# Nanobody variants against the toxin RelE

The target is the addiction module toxin RelE from the Parcubacteria group: MEIRNFSTDVDKFLESLEEITRSKVSKVLHMLIMVGNEIEMPYSKSLGGGLFELRISGKVPIRIIYCFHENCAILLHAFAKKTDRIAKRELDLAKRRQTAIS

The starting nanobody, and first lead, is: QLQLVETGGGLVKPGGSLRLSCVVSGFSILFQAMAWVRQAPGKELEWVSSISVLGASTYYEDSVKGRFTISTDNAKNTLYLQMSSLKPEDTAVYYCARVATYDIRDLSNLDHWGQGTQVTVSS

Folding the sequences together gives this model.
């Protein structure tokens, strides 16, 4: 499975993270590359509508919303999770970006 | 400040080899798709090769497939293009570039590139 960023704001967010957190993100992304669409909890969760959430644990949990397109995982939006639920604005941005791909 | 610096160009005979390097500063290539493009004298820019996030996949323009290899060294934040079986038509200025979107083969999706390095293939 290949990974692509929807736009540079995704990689900018990931680059802004502390090195320990970036290393954890890299590890989870490597798992998505190796396992593909068979990736599951605790690393990934379906959000419905063809959207999925990568889950990076740690002091500040990180979430990456992604979708599959033409045998690629496209990272739509990355953010720090402040609560147990994804804020509507984060999900809405990911949905808009998913639509732009299709 | 973003900086991409290409090195490794030069004069080489047909059939020869060169390795181009692109040292990146101001961003990490770890989470970034990267590309090589070239411009031959009097011609338009041409996409040559791309490498996806974490190096999971590589792509090549048909005329260089089997002769060129794109790779990265994340510890050095460096992108490479290994060129072999070089032909006179490979003569060009080669640029490394950052891919701004998920479509990593389209020249219009490159947002930063370096000053380039000259490759001249001549007998």
């Amino acid at each position: 499975m290949e990974i692509r960023n929807f736009s540079t704001d995704v990689d900018k967010f990931l680059e802004s993270l502390e090195e320990i957190t970036r290393s954890k993100v890299s590890k989870v992304l490597h798992m998505l590359i190796m396992v593909g669409n068979e990736i599951e909890m605790p690393y990934s969760k379906s959000l419905g509508g063809g959207l999925f959430e990568l889950r990076i644990s740690g002091k500040v949990p990180i979430r990456i919303i992604y979708c599959f397109h033409e045998n690629c995982a496209i990272l739509l939006h990355a953010f720090a999770k402040k609560t147990d639920r994804i804020a509507k604005r984060e999900l809405d941005l990911a949905k808009r970006r998913q639509t732009a791909i299709s | 400040q973003l900086q991409l610096v290409e090195t490794g160009g030069g004069l080489v005979k047909p059939g020869g080899s060169l390795r181009l390097s692109c040292v990146v500063s101001g961003f990490s290539i770890l989470f970034q798709a990267m590309a090589w493009v070239r411009q031959a004298p009097g011609k338009e820019l041409e996409w040559v090769s791309s490498i996806s996030v974490l190096g999971a996949s590589t792509y090549y323009e048909d005329s260089v497939k089997g002769r060129f290899t794109i790779s990265t060294d994340n510890a050095k934040n460096t992108l490479y293009l290994q060129m072999s079986s070089l032909k006179p038509e490979d003569t060009a200025v080669y640029y490394c570039a950052r891919v701004a979107t998920y479509d990593i083969r389209d020249l219009s999706n490159l947002d930063h590139w370096g000053q380039g390095t000259q490759v001249t293939v001549s007998s």

The site combines the target's N-terminal strand (E2 to N5), the loop at F6 and a helical surface running from T8 to I33, with I74 and I101 nearby. At the start, the binder's CDR1 lies against the helical surface, CDR2 spans the strand and target L29, H30 and I33, and CDR3 makes backbone hydrogen bonds along target R4 to T8. Numbering is sequential along each chain and follows no antibody scheme.

Every structure and binding outcome here is a computed prediction, and nothing has been measured.

## Step 1: S28Q and F31L

In CDR1, S28 rests on target E15 and makes a backbone hydrogen bond with it. Binder F31 has a backbone bond with target N5 and sits among L14, R22, V25, S26 and L29. With both replaced, the modelled interface deteriorates, and the starting design remains the current lead.

No reliable pose emerges. Leucine may fill the helical patch less well than a phenyl ring, but its effect cannot be separated from the glutamine's.

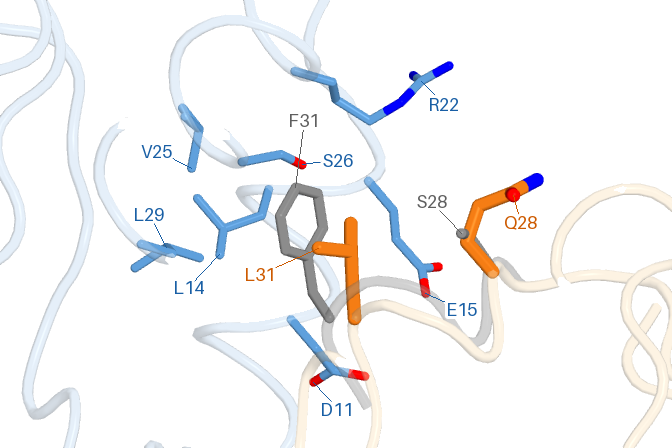
F31L and S28Q near target L14, E15, R22, V25 and L29, with old side chains gray, new ones orange and target residues blue. In every panel, a dashed line is a polar contact in that particular model; the discussion ignores those that don't recur across predictions.

## Step 2: S57L and A100H

Binder S57 in CDR2 hydrogen-bonds to target E2, while binder A100 in CDR3 pairs backbone to backbone with target T8. The modelled interface deteriorates, so neither replacement is kept.

The binder cannot be placed with confidence. Leucine lacks a hydroxyl to offer the glutamate, which is one possible cost, and the histidine's bulk is another.

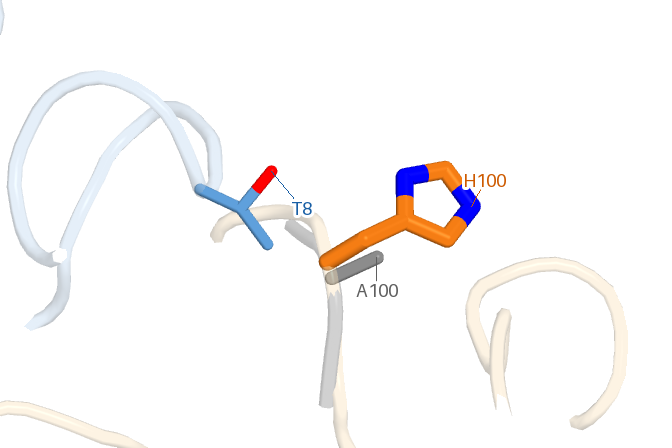
Binder A100H beside target T8.

## Step 3: Q32T and D103R

Q32 in CDR1 only grazes target D11, and D103 in CDR3 has no lasting contact. This pair improves the modelled interface and enters the current lead.

Binder T32 hydrogen-bonds to target D11, binder R103 brushes target R4, and binder Y102 gains packing against that same arginine. The short threonine plausibly holds its hydroxyl at a good distance from the carboxylate, though neither replacement is tested alone.

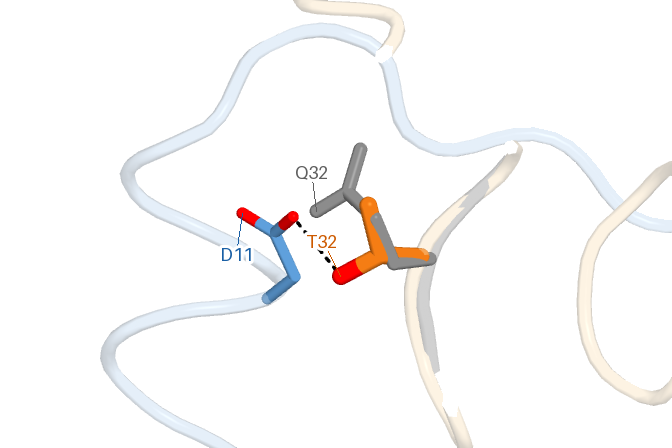
Q32T beside target D11.

## Step 4: Y102I

Y102 in CDR3 makes backbone bonds with target R4 and N5 and lies against R4, F6, I74 and I101. With isoleucine there, the modelled interface deteriorates, and tyrosine stays.

The backbone bonds survive, but contact with target I101 goes, as does the packing of binder S28 on target E15. The shorter, branched side chain probably cannot reach across this hydrophobic patch.

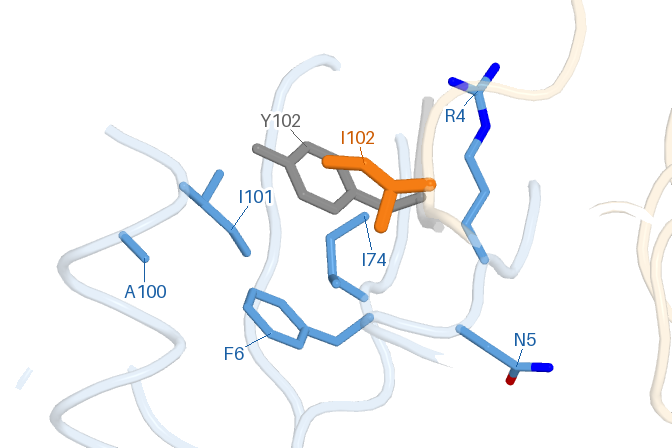
Y102I among target R4, N5, F6, I74 and I101.

## Step 5: Y59T

Y59 in CDR2 hydrogen-bonds to target E2 and R4 and leans on E2. Threonine leaves the modelled interface essentially unchanged and is not carried forward.

Binder T59 makes no lasting contact, and binder F31 loses touch with target S26. The tyrosine's bonds seem to add little, perhaps because water can satisfy those charged partners equally well.

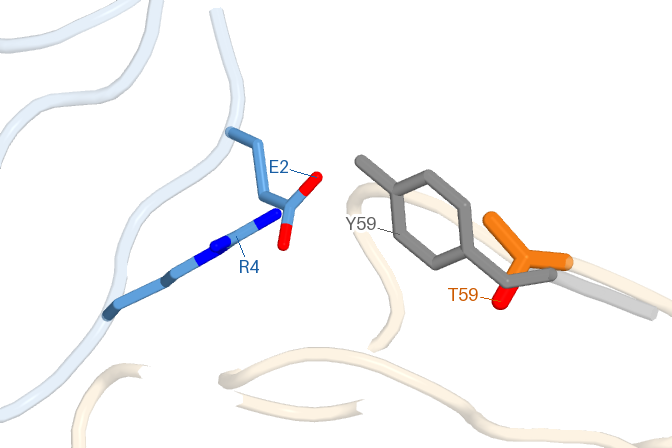
Y59T near target E2 and R4.

## Step 6: S52K

The small S52 of CDR2 sits against target E2. Lysine makes the modelled interface deteriorate sharply, and the current lead stands.

The prediction gives no dependable pose. Although a positive charge might complement the glutamate, there is probably no room for so long a side chain.

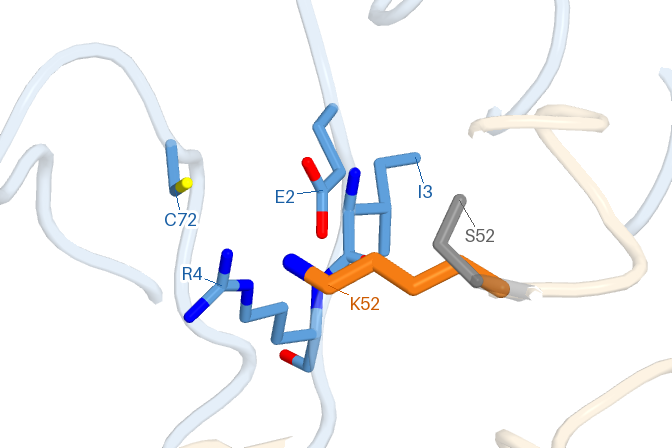
S52K laid onto the earlier design's pose, near target E2, I3, R4 and C72.

## Step 7: F31R and S57Y

Binder F31 covers the patch around target L14, V25 and L29, and binder S57 bonds to target E2. A large deterioration of the modelled interface follows, and both replacements are dropped.

There is no trustworthy pose to inspect. Arginine would bring charge onto a largely nonpolar surface, and tyrosine could crowd the strand, so either may be responsible.

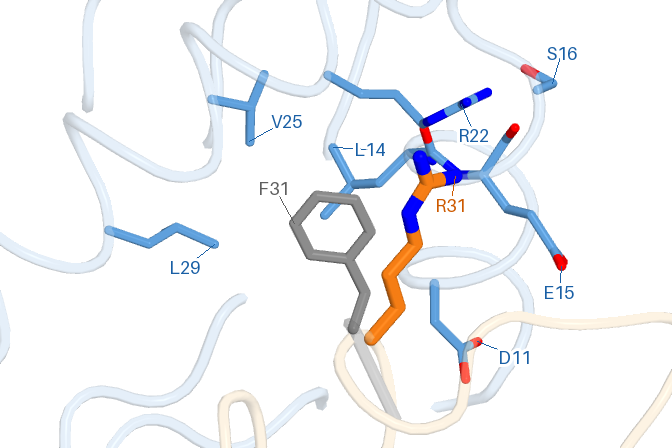
F31R laid onto the earlier design's pose, near target L14, E15, R22, V25 and L29.

## Step 8: D111P

D111, late in CDR3, has only glancing contact with target T8. The modelled interface holds about level with proline, so the current lead keeps aspartate.

Binder P111 has no stable contact, while binder R98 forms salt bridges with target D11 and E15. Removing the aspartate may free that arginine, but the new bridges bring no evident net gain.

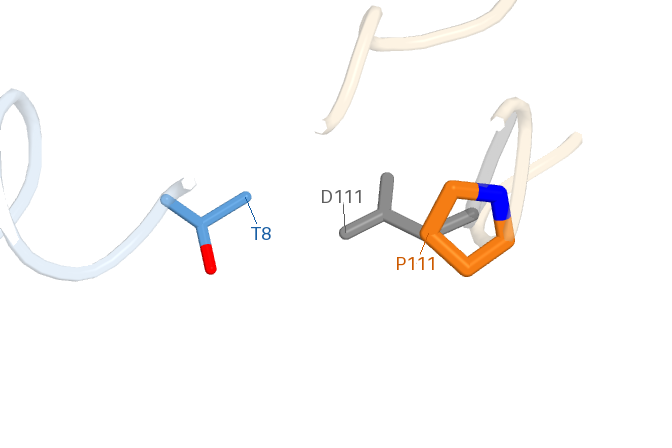
D111P near target T8.

## Step 9: F31I

Binder F31, which touches target L14, R22, V25, S26 and L29, is now replaced alone. The modelled interface deteriorates, and phenylalanine is retained.

Isoleucine preserves the backbone bond with target N5 but packs only against L14 and E15, and binder S28 no longer rests on target E15. Hydrophobicity alone appears insufficient without the ring's reach and breadth.

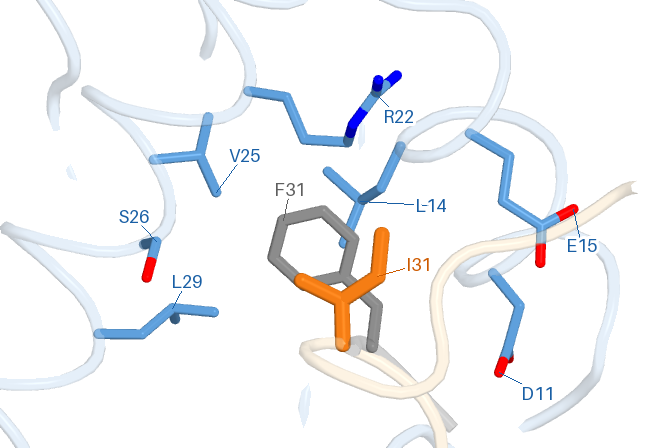
F31I with target L14, E15, R22, V25, S26 and L29.

## Step 10: Y59H and Y102R

Binder Y59 bonds to target E2 and R4, while binder Y102 covers target R4, F6, I74 and I101. Replacing both makes the modelled interface deteriorate severely, and the current lead is unaffected.

The binder's placement is uncertain. Since position 59 tolerates threonine, suspicion falls on binder R102, which would put a positive charge on a hydrophobic patch beside target R4. The pairing leaves that unproven.

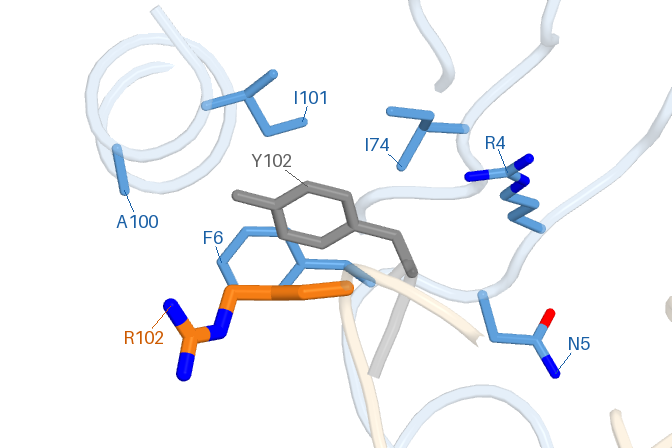
Y102R laid onto the earlier design's pose, among target R4, F6, I74 and I101.

## Step 11: S28R and A100H

Binder S28 and A100 make backbone hydrogen bonds with target E15 and T8 respectively, and the serine also packs against its partner. Here the modelled interface deteriorates, and the variant is set aside.

Those contacts persist, and binder H100 adds packing on target T8, but binder Y102 loses its packing on target R4. The histidine may nudge CDR3 out of position, although the arginine could also contribute.

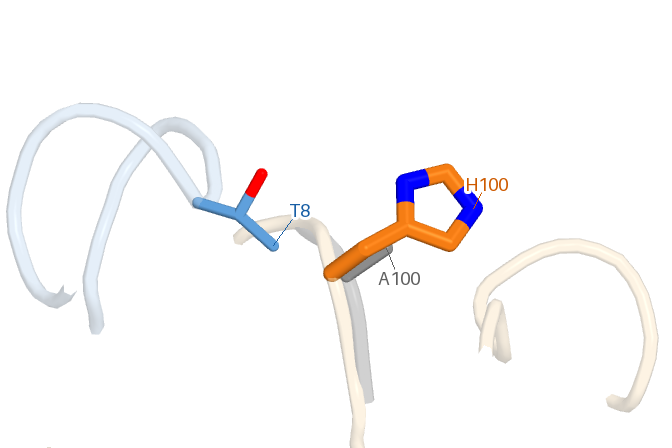
Binder A100H next to target T8.

## Step 12: N109S

N109 in CDR3 makes no persistent contact with the target. Serine improves the modelled interface and joins T32 and R103 in the current lead.

The new residue does not engage the target either, so the contacts leave this gain unexplained.

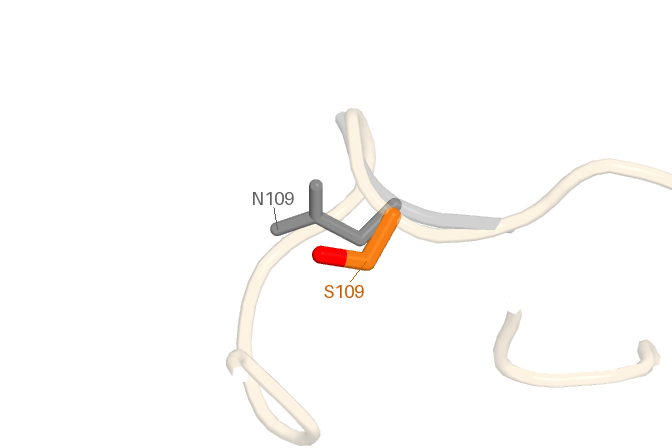
N109S, with no target residue close enough to be drawn.

## Step 13: R98F and Y102I

In CDR3, R98 lightly touches target T8, and Y102 spans the patch from target R4 to I101. The modelled interface deteriorates markedly, and neither replacement is adopted.

Binder F98 finds no steady partner. Binder I102 loses target I101 and the backbone pairing with target N5, although binder F27 gains contact with target K12 and E15. The drop exceeds that of Y102I alone on an earlier lead, suggesting that R98F adds a cost, perhaps by altering the loop's shape.

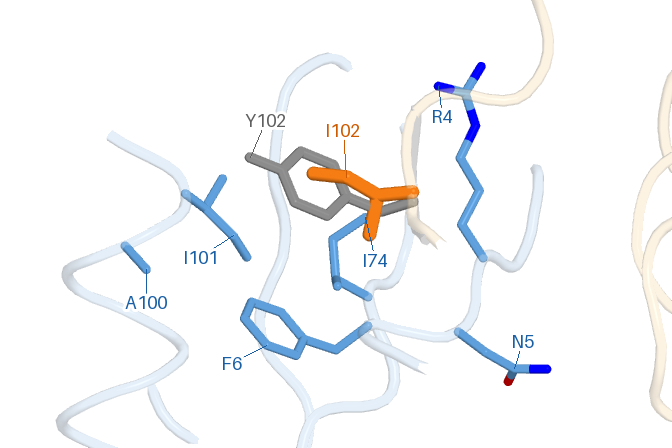
Y102I with target R4, N5, F6, I74 and I101.

## Step 14: Y59W and R98Y

Binder Y59 hydrogen-bonds to target E2 and R4, and binder R98 skims target T8. With these two aromatic replacements the modelled interface deteriorates steeply, leaving the current lead in place.

No convincing pose is found. Both variants with a ring at binder position 98 fare badly, hinting that the arginine supports CDR3, but tryptophan may also be too large for its place.

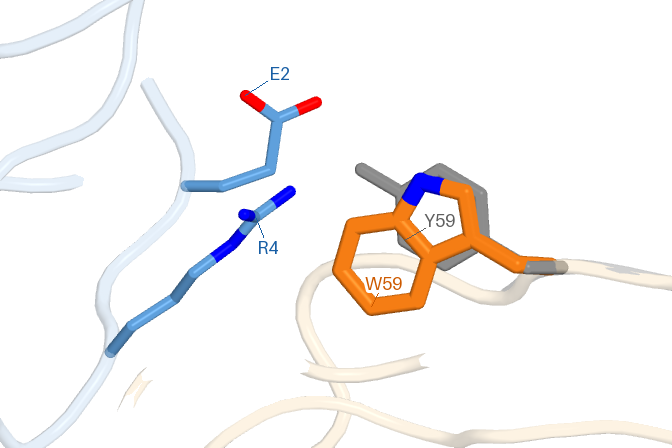
Y59W near target E2 and R4.

## Step 15: S52H and A100H

Binder S52 lies against target E2, and binder A100 pairs with the backbone of target T8. The result is a strong deterioration of the modelled interface, and both histidines are discarded.

The pose shifts, though the bond with target T8 holds. Binder H52 packs along target I3, R4 and N5 and hydrogen-bonds to N5. Binder S57 bonds to the backbone of target I3, and binder T32 settles against target D11. Meanwhile binder F31 leaves target V25, S26 and L29 for E15. The added contacts apparently fail to repay moving that ring off its hydrophobic seat.

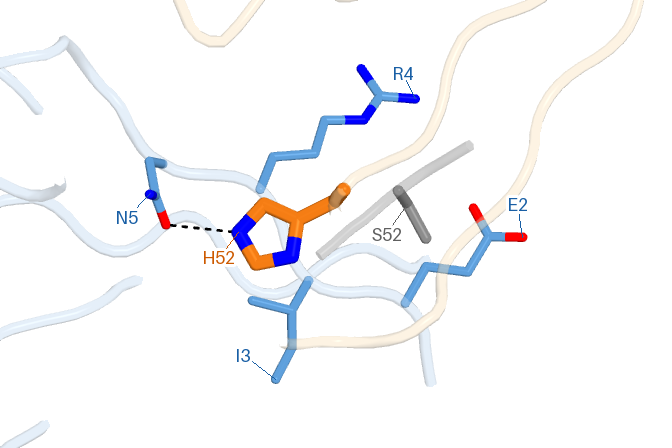
S52H beside target E2, I3, R4 and N5.

## Step 16: S52V

Binder S52, next to target E2, now becomes the modestly larger valine. The modelled interface deteriorates greatly, so serine remains.

Valine only grazes target I3 and R4. Binder V53 loses target I3, binder F31 loses target V25, and binder T32 loses its bond to target D11. Together with the lysine and histidine variants, this suggests that extra bulk here disturbs how both CDR1 and CDR2 sit.

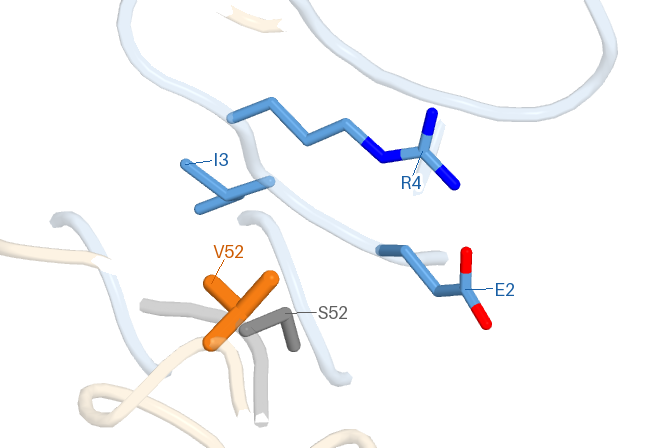
S52V beside target E2, I3 and R4.

## Step 17: V53S

V53 in CDR2 packs against target I3. On replacement with serine, the modelled interface deteriorates substantially, and the current lead keeps valine.

Serine makes only faint contact with target I3 and N5. Binder S57 loses its bond to target E2, and binder F31 its contact with target S26. The nonpolar fit of valine against isoleucine probably steadies CDR2 in a way that a small polar group cannot.

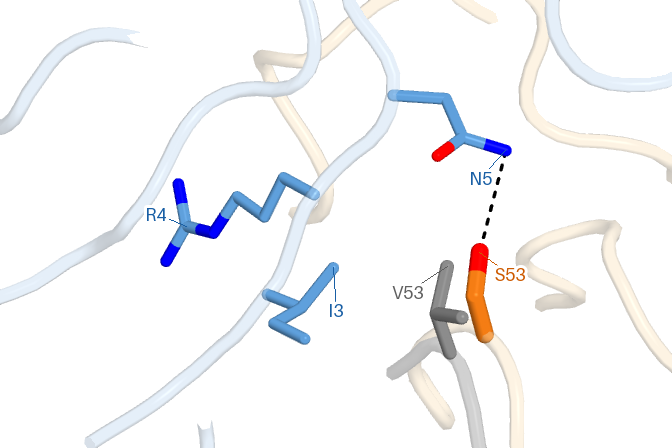
V53S near target I3, R4 and N5.

## Step 18: G26Y and Y102M

G26 in CDR1 has no regular target contact, whereas binder Y102 lies on target R4, F6, I74 and I101. The modelled interface improves, and both replacements pass into the current lead.

Binder M102 keeps all that packing and the backbone bonds with target R4 and N5. Its flexible, unbranched chain seems to supply the reach that isoleucine lacks. Binder Y26 stays clear of the target, but its neighbour F27 now rests on target E15. Binder R98 comes near target K12, a potentially unfavorable meeting of like charges. The gain cannot be assigned to either replacement alone.

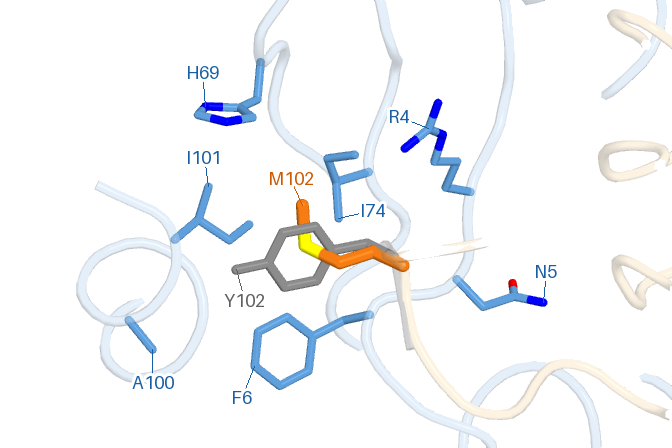
Y102M among target R4, N5, F6, H69, I74 and I101.

## The design with G26Y, Q32T, Y102M, D103R and N109S

This variant ranks best overall. Its modelled interface is confidently predicted and greatly improved over the start.

Its sequence is: QLQLVETGGGLVKPGGSLRLSCVVSYFSILFTAMAWVRQAPGKELEWVSSISVLGASTYYEDSVKGRFTISTDNAKNTLYLQMSSLKPEDTAVYYCARVATMRIRDLSSLDHWGQGTQVTVSS

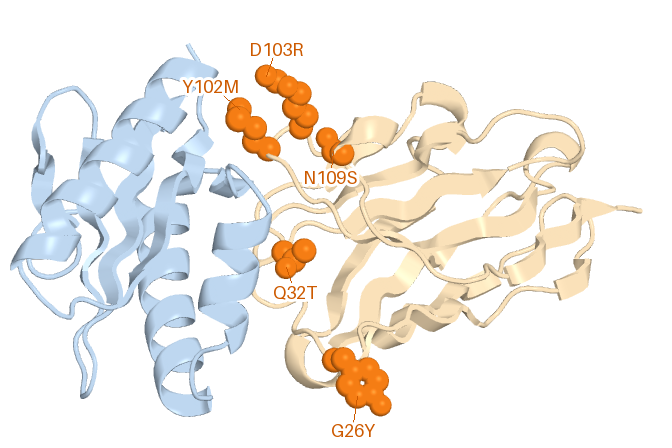
The whole final complex, with the target pale blue, the binder pale orange and side chains that differ from the start as orange spheres.

## What RelE wants from a binder

The predictions favor hydrophobic side chains that fully span the target's nonpolar patches. At binder position 31, phenylalanine reaches across target L14, V25 and L29. At position 102, methionine or tyrosine covers target F6, I74 and I101, while CDR3 makes backbone bonds with target R4, N5 and T8. In CDR2, the models prefer a small serine at 52 and a nonpolar valine at 53, against target I3. Binder L54 and A56 cover target I33, and binder I104 meets target R4, though these positions are untested.

Polar contacts appear to vary in value. Binder T32, bonded to target D11, belongs to a favored pair with R103, whereas the bonds of binder Y59 seem dispensable and extra salt bridges from binder R98 bring no clear benefit. Serine at 109 is favored without a steady target contact.

The predictions disfavor bulk at binder position 52, serine at 53 and isoleucine at 31 or 102. Arginine at 31 or 102, aromatic rings at 98, histidine at 100 and larger residues at 28 or 57 also warrant caution, although that evidence comes only from paired replacements.